# A nanobody interface on the twitching motility protein PilT

Target, bacterial PilT (possibly a single domain of it): MSLVLDAGAFLAIERGDRLVAAVIKIELAEGRKPLTHGGVIAQIWRGGARQARVASLLEGTDVVPLDEELGRRTGVLLGRTRRTDAIDAALILIASDGDTVVTSDASDLRALAAAAGVHVDILEV

Starting nanobody: QLQLVESGGGLVQAGGSMRLSCAASFNIGSWSRGWHRQAPGKQRELVAKISSGGTEYADSVKGRFTISRDNTKNTVYLQMNSLKVEDTAVYYCAASFVSFKLDYWGQGTQVTVSS

In silico complex, binder last:
Amino acid sequence: MSLVLDAGAFLAIERGDRLVAAVIKIELAEGRKPLTHGGVIAQIWRGGARQARVASLLEGTDVVPLDEELGRRTGVLLGRTRRTDAIDAALILIASDGDTVVTSDASDLRALAAAAGVHVDILEV
Amino acid sequence: QLQLVESGGGLVQAGGSMRLSCAASFNIGSWSRGWHRQAPGKQRELVAKISSGGTEYADSVKGRFTISRDNTKNTVYLQMNSLKVEDTAVYYCAASFVSFKLDYWGQGTQVTVSS
């Protein structure tokens, strides 16, 4: 079981969200690092000014490259679901069964997870 | 601060109705939510719960109480009909996210049913 972070999770940390901070603390106490991918970083990183909380979280996060192999798998999933959000699709594809996805918009991720056959919990923030 | 806040309690005559509300300061859309109650000198007991698996009621309230939710307002409701004196208790709202063993409780609202 791992914690998987979309852009909404990082934005919540930047604004001081106590719930997201609590689940990240639990994950680290269990000896696990949160998971994300490079596309999510592109959505949230703006050079570091006033992003100290995001920067600190990134230091403790495993960031999967959005490489050609993941990109091809992402494209297949988007085609099957007729969806367009490559970042959400890639996020589901790096998740495993029993993972918890932290997101500000659960509906797209639920549909993508169902199509990919990945059973995740959603923590909506 | 992460809070659940109950409202709607008070004094009601037996046979009457009352609706309790619980507002969360955080998104509880994917959480299990419920109502518990504690009568004087008794242990806290589950009254009603709503989760992805459906609803659950204590036997003593089935057919009289209905739990519902409004995720757009981060609110859960307890409609209490055909109230009895034995329903007199402090009612607590609770929200749980089982995967991370997170449990939050409100401060409680008093319901008093007079004969």

Numbering is sequential along each chain and follows no antibody scheme. All structures and binding outcomes here are computed, not measured at the bench.

The site on the target combines a helix carrying Leu19, Val23 and Ile26 with strands carrying Leu3, Thr100 and the C-terminal stretch from Asp121 to Glu124. It is largely hydrophobic, with charged residues around it.

In the starting binder's CDR1, Asn27, Ser30 and Trp31 meet the C-terminal strand, as do Phe97 and Ser99 in CDR3. Binder Phe100 sits between the helix and the strands, and framework Leu2 rests on target Leu19. Each mutant is compared with the parent, meaning the best design so far.

## The CDR3 pocket and the CDR1 edge

Given Phe100→His, the mutant is expected to fall short of the parent in binding. The parent's phenyl ring lies in a pocket formed by target Met1, Leu3, Val23, Ile26 and Thr100, whereas the mutant cannot be placed with confidence. A smaller, more polar ring probably suits this greasy lining less well.

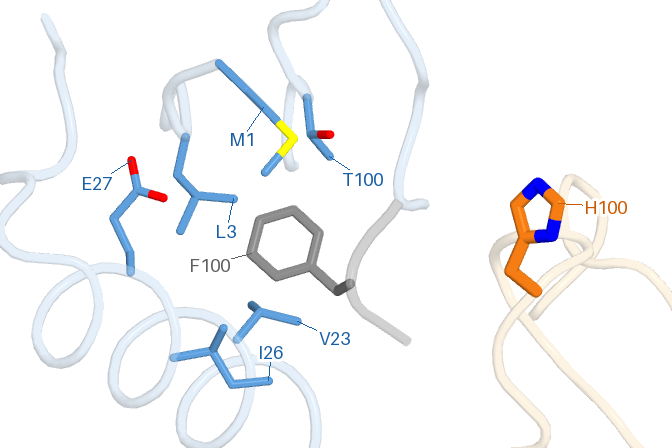
Phe100→His laid onto the parent's pose, with the old side chain in gray, the new one in orange and target residues, including Leu3, Val23 and Ile26, in blue. The close-ups each come from a single predicted structure, whose polar contacts are dashed; the discussion ignores those that don't recur across predictions.

Ser30→Phe is evaluated next and is predicted to hurt binding. The serine hydrogen-bonds to the backbone of target Ile122, and no reliable pose emerges for the mutant. Phenylalanine has no hydroxyl to make that bond and may be too bulky so close to the strand.

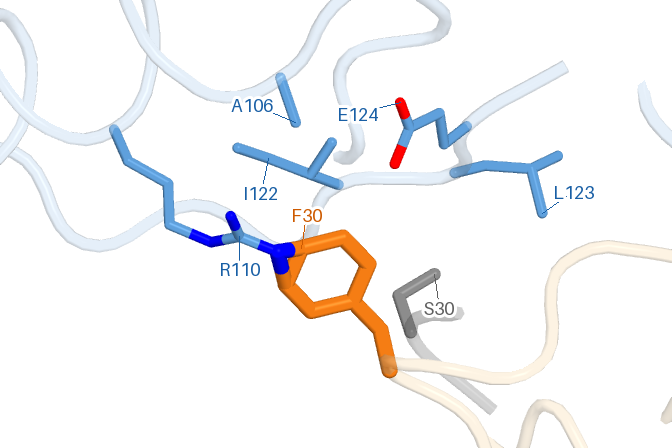
Ser30→Phe beside target Arg110, Ile122, Leu123 and Glu124.

With Asn27→Arg, the binder is modelled as binding less readily. Asparagine lies against target Glu124, so arginine might seem a natural salt-bridge partner, yet the mutant's placement is uncertain. A nearby opposite charge is apparently not enough, perhaps because the longer side chain fits poorly.

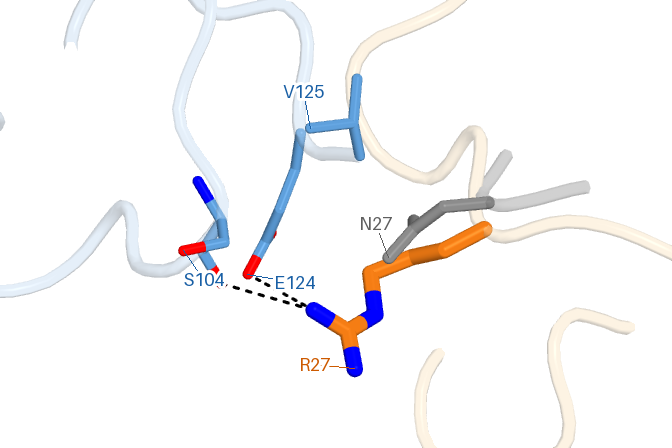
Asn27→Arg with target Ser104, Glu124 and Val125.

For the CDR1 change Phe26→Tyr, the computed verdict is destabilizing for binding. Phenylalanine only grazes target Leu19, and the tyrosine mutant has no dependable pose. So slight a contact does not explain the cost of an added hydroxyl.

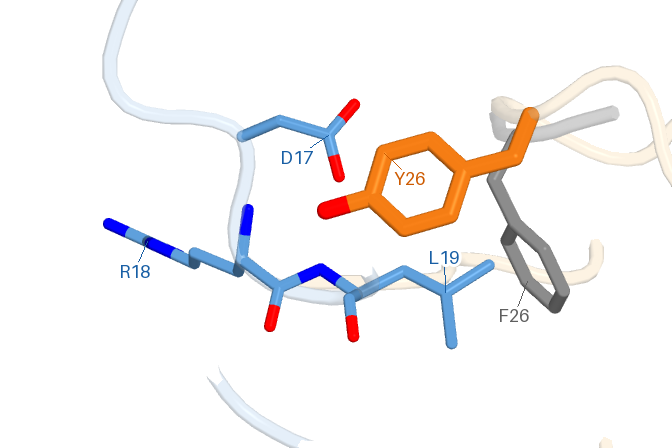
Phe26→Tyr laid onto the parent's pose, near target Asp17, Arg18 and Leu19.

Carrying Phe100→Tyr, the nanobody is predicted to be a stronger binder than the parent. The ring keeps its packing against target Met1, Leu3, Val23, Ile26 and Thr100, and the new hydroxyl hydrogen-bonds to target Glu27. The gain likely comes from reaching a polar partner at the rim while still filling the pocket. This mutant becomes the parent.

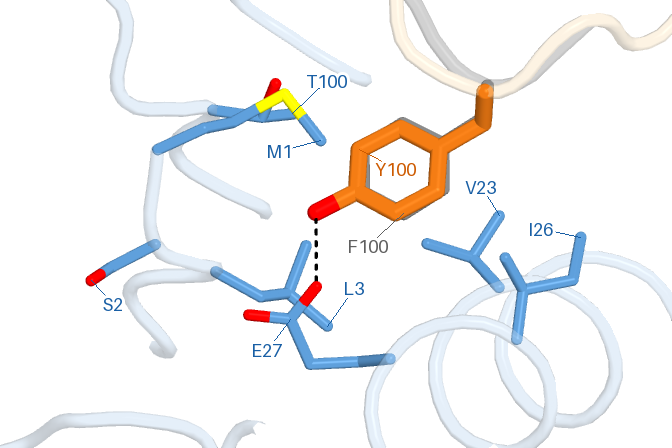
Phe100→Tyr among target Met1, Leu3, Val23, Ile26, Glu27 and Thr100.

## Along the target's strand and helix

When it comes to Ser30→Val, predicted binding gets much worse. In this parent, the serine hydrogen-bonds to target Arg110 as well as to the Ile122 backbone, while the mutant finds no convincing position. Valine is much smaller than the phenylalanine tried earlier, which suggests that losing the hydroxyl matters, and not just adding bulk.

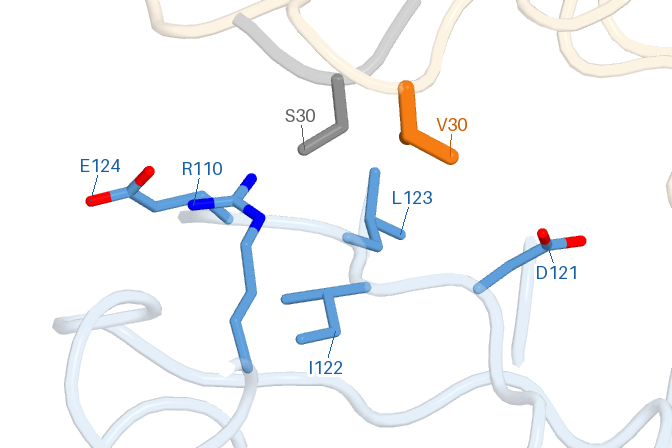
Ser30→Val beside target Arg110 and the strand from Asp121 to Glu124.

Given Leu102→Phe in CDR3, binding is expected to fall far below the parent's. Leucine only brushes Leu19, Val23 and Ile26 on the target helix. A larger hydrophobic group could in principle close the gap, but the mutant complex is poorly defined. The rigid ring may not fit, or it may disturb the loop that presents Tyr100.

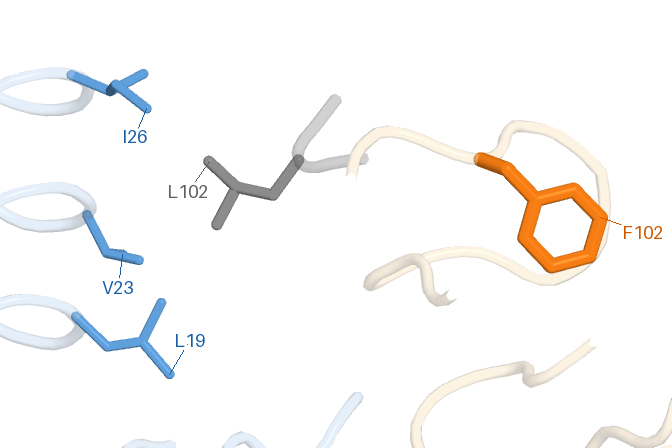
Leu102→Phe laid onto the parent's pose, facing target Leu19, Val23 and Ile26.

On evaluation, Asn27→Tyr hurts computed binding badly. Asparagine's contact with target Glu124 gives way to a complex with no trustworthy arrangement. Taken with the arginine mutant, this points to a position that tolerates large side chains poorly.

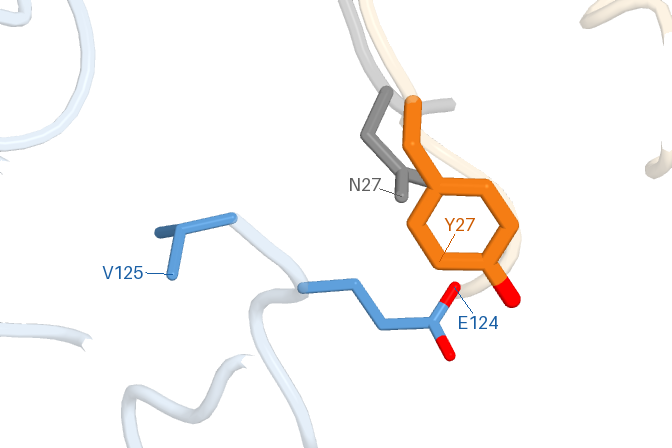
Asn27→Tyr laid onto the parent's pose, next to target Glu124 and Val125.

With Ser99→Ile, the binder is predicted to bind far less readily. The serine, next to Tyr100 in CDR3, hydrogen-bonds to target Asp121, and the mutant cannot be positioned reliably. Isoleucine would put a branched hydrocarbon against a carboxylate, probably depriving it of a partner.

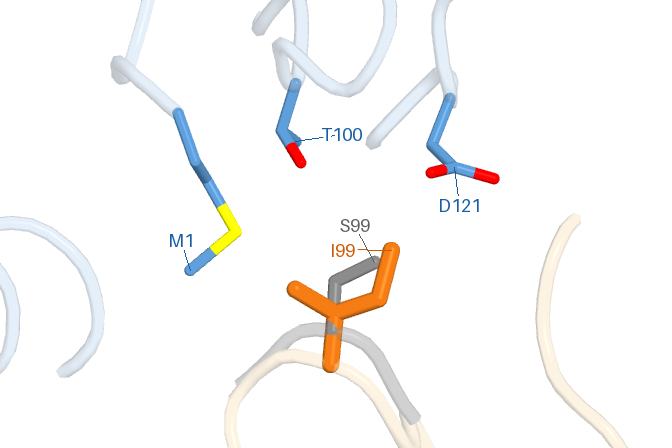
Ser99→Ile with target Met1, Thr100 and Asp121.

The modelled verdict on Trp31→Ser is strongly destabilizing for binding. The indole spans target Leu19 on the helix and Leu123 on the strand, and without it the binder's placement is unresolved. Serine is presumably too small and polar to cover these leucines.

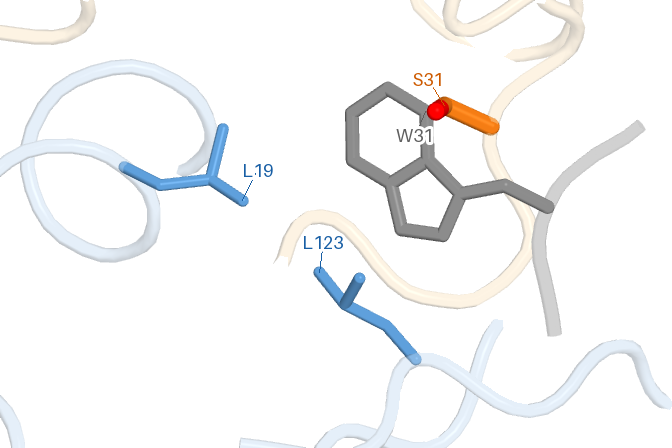
Trp31→Ser with target Leu19 and Leu123.

## CDR1 between the target's Leu19 and Glu124

Carrying Gly29→Ser, the nanobody is expected to bind more strongly than the parent. Both residues make only glancing contact with target Glu124, so the contacts do not explain the gain. One possibility is that replacing a flexible glycine steadies CDR1. Ser29 joins Tyr100 in the new parent.

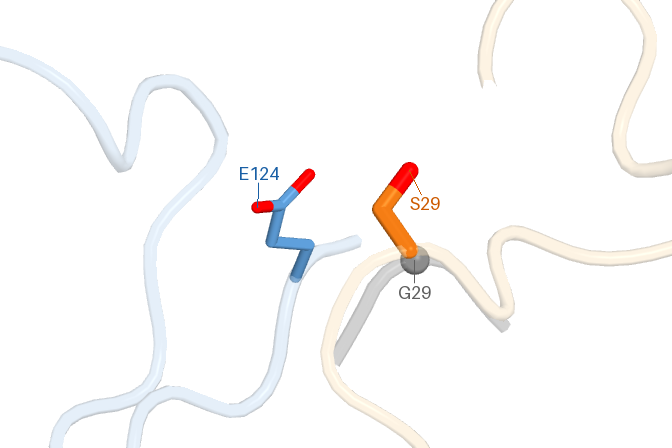
Gly29→Ser near target Glu124.

As for Trp31→Tyr, predicted binding drops sharply. Tryptophan lies across target Leu19 and Leu123, and the tyrosine mutant, like the serine one, lacks a credible pose. An aromatic ring alone seems insufficient, and the broader indole may be needed to reach both leucines.

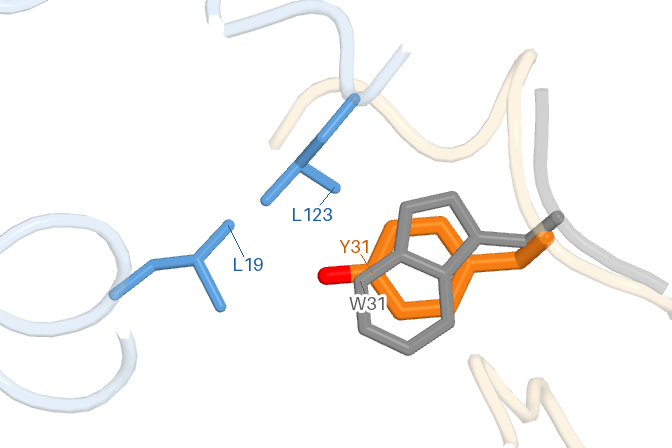
Trp31→Tyr with target Leu19 and Leu123.

Given Phe26→Arg, the mutant is expected to surpass the parent in binding. Where phenylalanine skimmed target Leu19, arginine packs against it and forms a salt bridge with target Asp17. Its hydrocarbon stem and charged tip appear well matched to a leucine beside an acid.

Elsewhere, the backbones of binder Ser29 and Ser30 and the Ser30 side chain gain hydrogen bonds to target Glu124, while binder Leu2 loses its packing on target Leu19. Arg26 is carried forward with Ser29 and Tyr100.

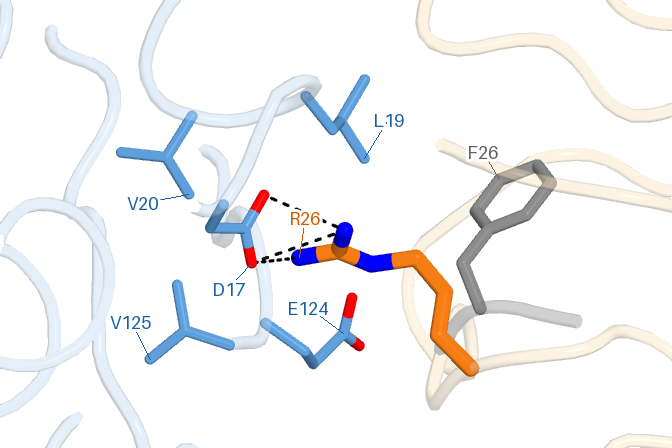
Phe26→Arg with target Asp17, Leu19, Val20 and Glu124.

Evaluated on this parent, Arg26→Met is predicted to hurt binding severely. Methionine is long and flexible but uncharged, so the salt bridge to target Asp17 disappears, leaving faint contact with Leu19 and Glu124. Binder Ser29 and Ser30 lose their backbone hydrogen bonds to target Glu124, and Ser30 no longer packs against target Ile122. A new hydrogen bond from binder Asn27 to Glu124 does not appear to compensate. Arginine's charged tip, more than its length, probably holds this part of CDR1 in place.

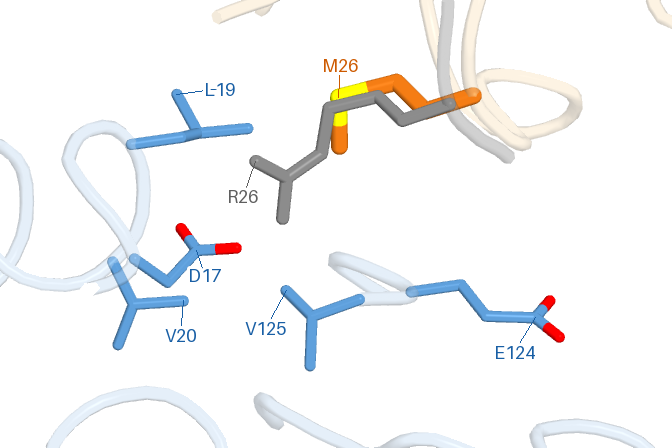
Arg26→Met with target Asp17, Leu19, Val20 and Glu124.

## CDR3 on the hydrophobic patch

With Phe97→Leu, the binder is modelled as binding less readily. Phenylalanine covers target Thr100, Ile122 and Leu123, but leucine reaches only Leu123. Binder Ser30 trades its bond to the target's Ile122 backbone for one to Arg110, binder Tyr100 loses target Met1, and binder Leu102 gains packing on target Ile26. Leucine keeps the hydrophobic character but seems too small to seat the binder as the ring does.

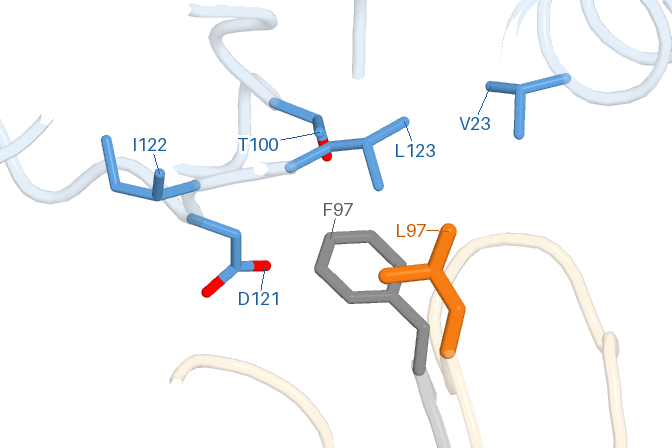
Phe97→Leu among target Val23, Thr100, Ile122 and Leu123.

For Tyr100→Pro, the computed verdict is heavily destabilizing for binding. Tyrosine fills the pocket and bonds to target Glu27, whereas the proline mutant has no well-defined bound position. Proline offers neither the reach nor the hydroxyl, and its constrained backbone may also reshape CDR3.

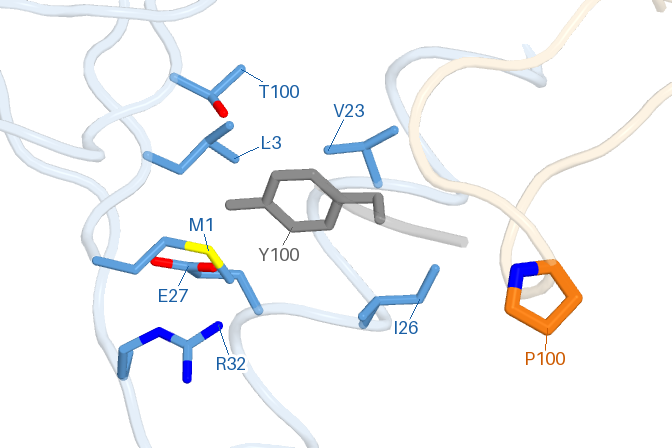
Tyr100→Pro laid onto the parent's pose, with target Met1, Leu3, Val23, Ile26 and Glu27.

Carrying Tyr100→Asn, the nanobody is predicted to be a much weaker binder than the parent, and its pose is again uncertain. Asparagine can form hydrogen bonds, but it is probably too short to reach target Glu27 and too polar to replace the ring against Leu3, Val23 and Ile26. A polar group here seems useful only when a large hydrophobic ring carries it.

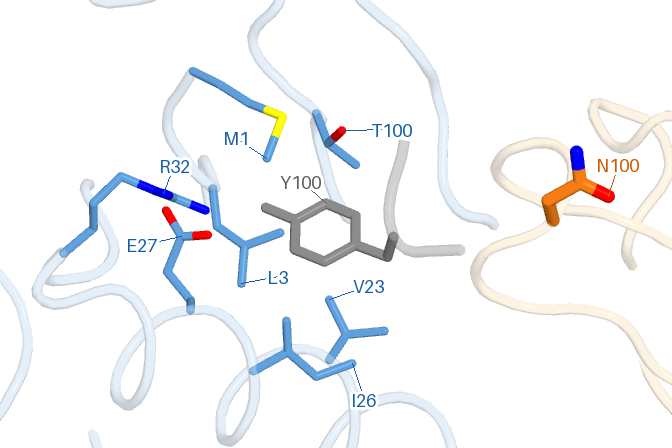
Tyr100→Asn laid onto the parent's pose, with target Met1, Leu3, Val23, Ile26 and Glu27.

## The whole interface

The best design overall is Phe26→Arg/Gly29→Ser/Phe100→Tyr: QLQLVESGGGLVQAGGSMRLSCAASRNISSWSRGWHRQAPGKQRELVAKISSGGTEYADSVKGRFTISRDNTKNTVYLQMNSLKVEDTAVYYCAASFVSYKLDYWGQGTQVTVSS

Its predicted binding is far better than the starting nanobody's, although the modelled interface is only moderately confident. At the periphery, binder Gln1 rests on target Arg18 and binder Tyr104 on target Leu19.

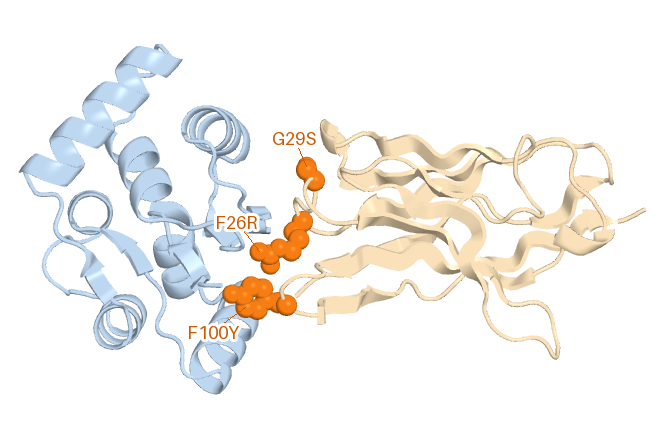
The final complex, with the target in pale blue, the binder in pale orange and the side chains that differ from the start as orange spheres.

The predictions favor a binder that covers the target's hydrophobic patch with large aromatic side chains: Trp31 across Leu19 and Leu123, Phe97 on the strands, and Tyr100 in the pocket with its hydroxyl reaching Glu27. Around that core they favor partners for the target's polar groups: Arg26 for Asp17, Ser99 for Asp121, and Ser30 for Glu124 and the Ile122 backbone. They also prefer compact asparagine at binder position 27 and, for less clear reasons, serine over glycine at 29.

They disfavor shrinking the binder's aromatics at 31, 97 or 100, replacing the serines at 30 or 99 with hydrophobic residues, and removing the positive charge at 26. Added bulk at 27 or 102 is also predicted to weaken binding, even where a neighboring charge or hydrophobic surface looks inviting.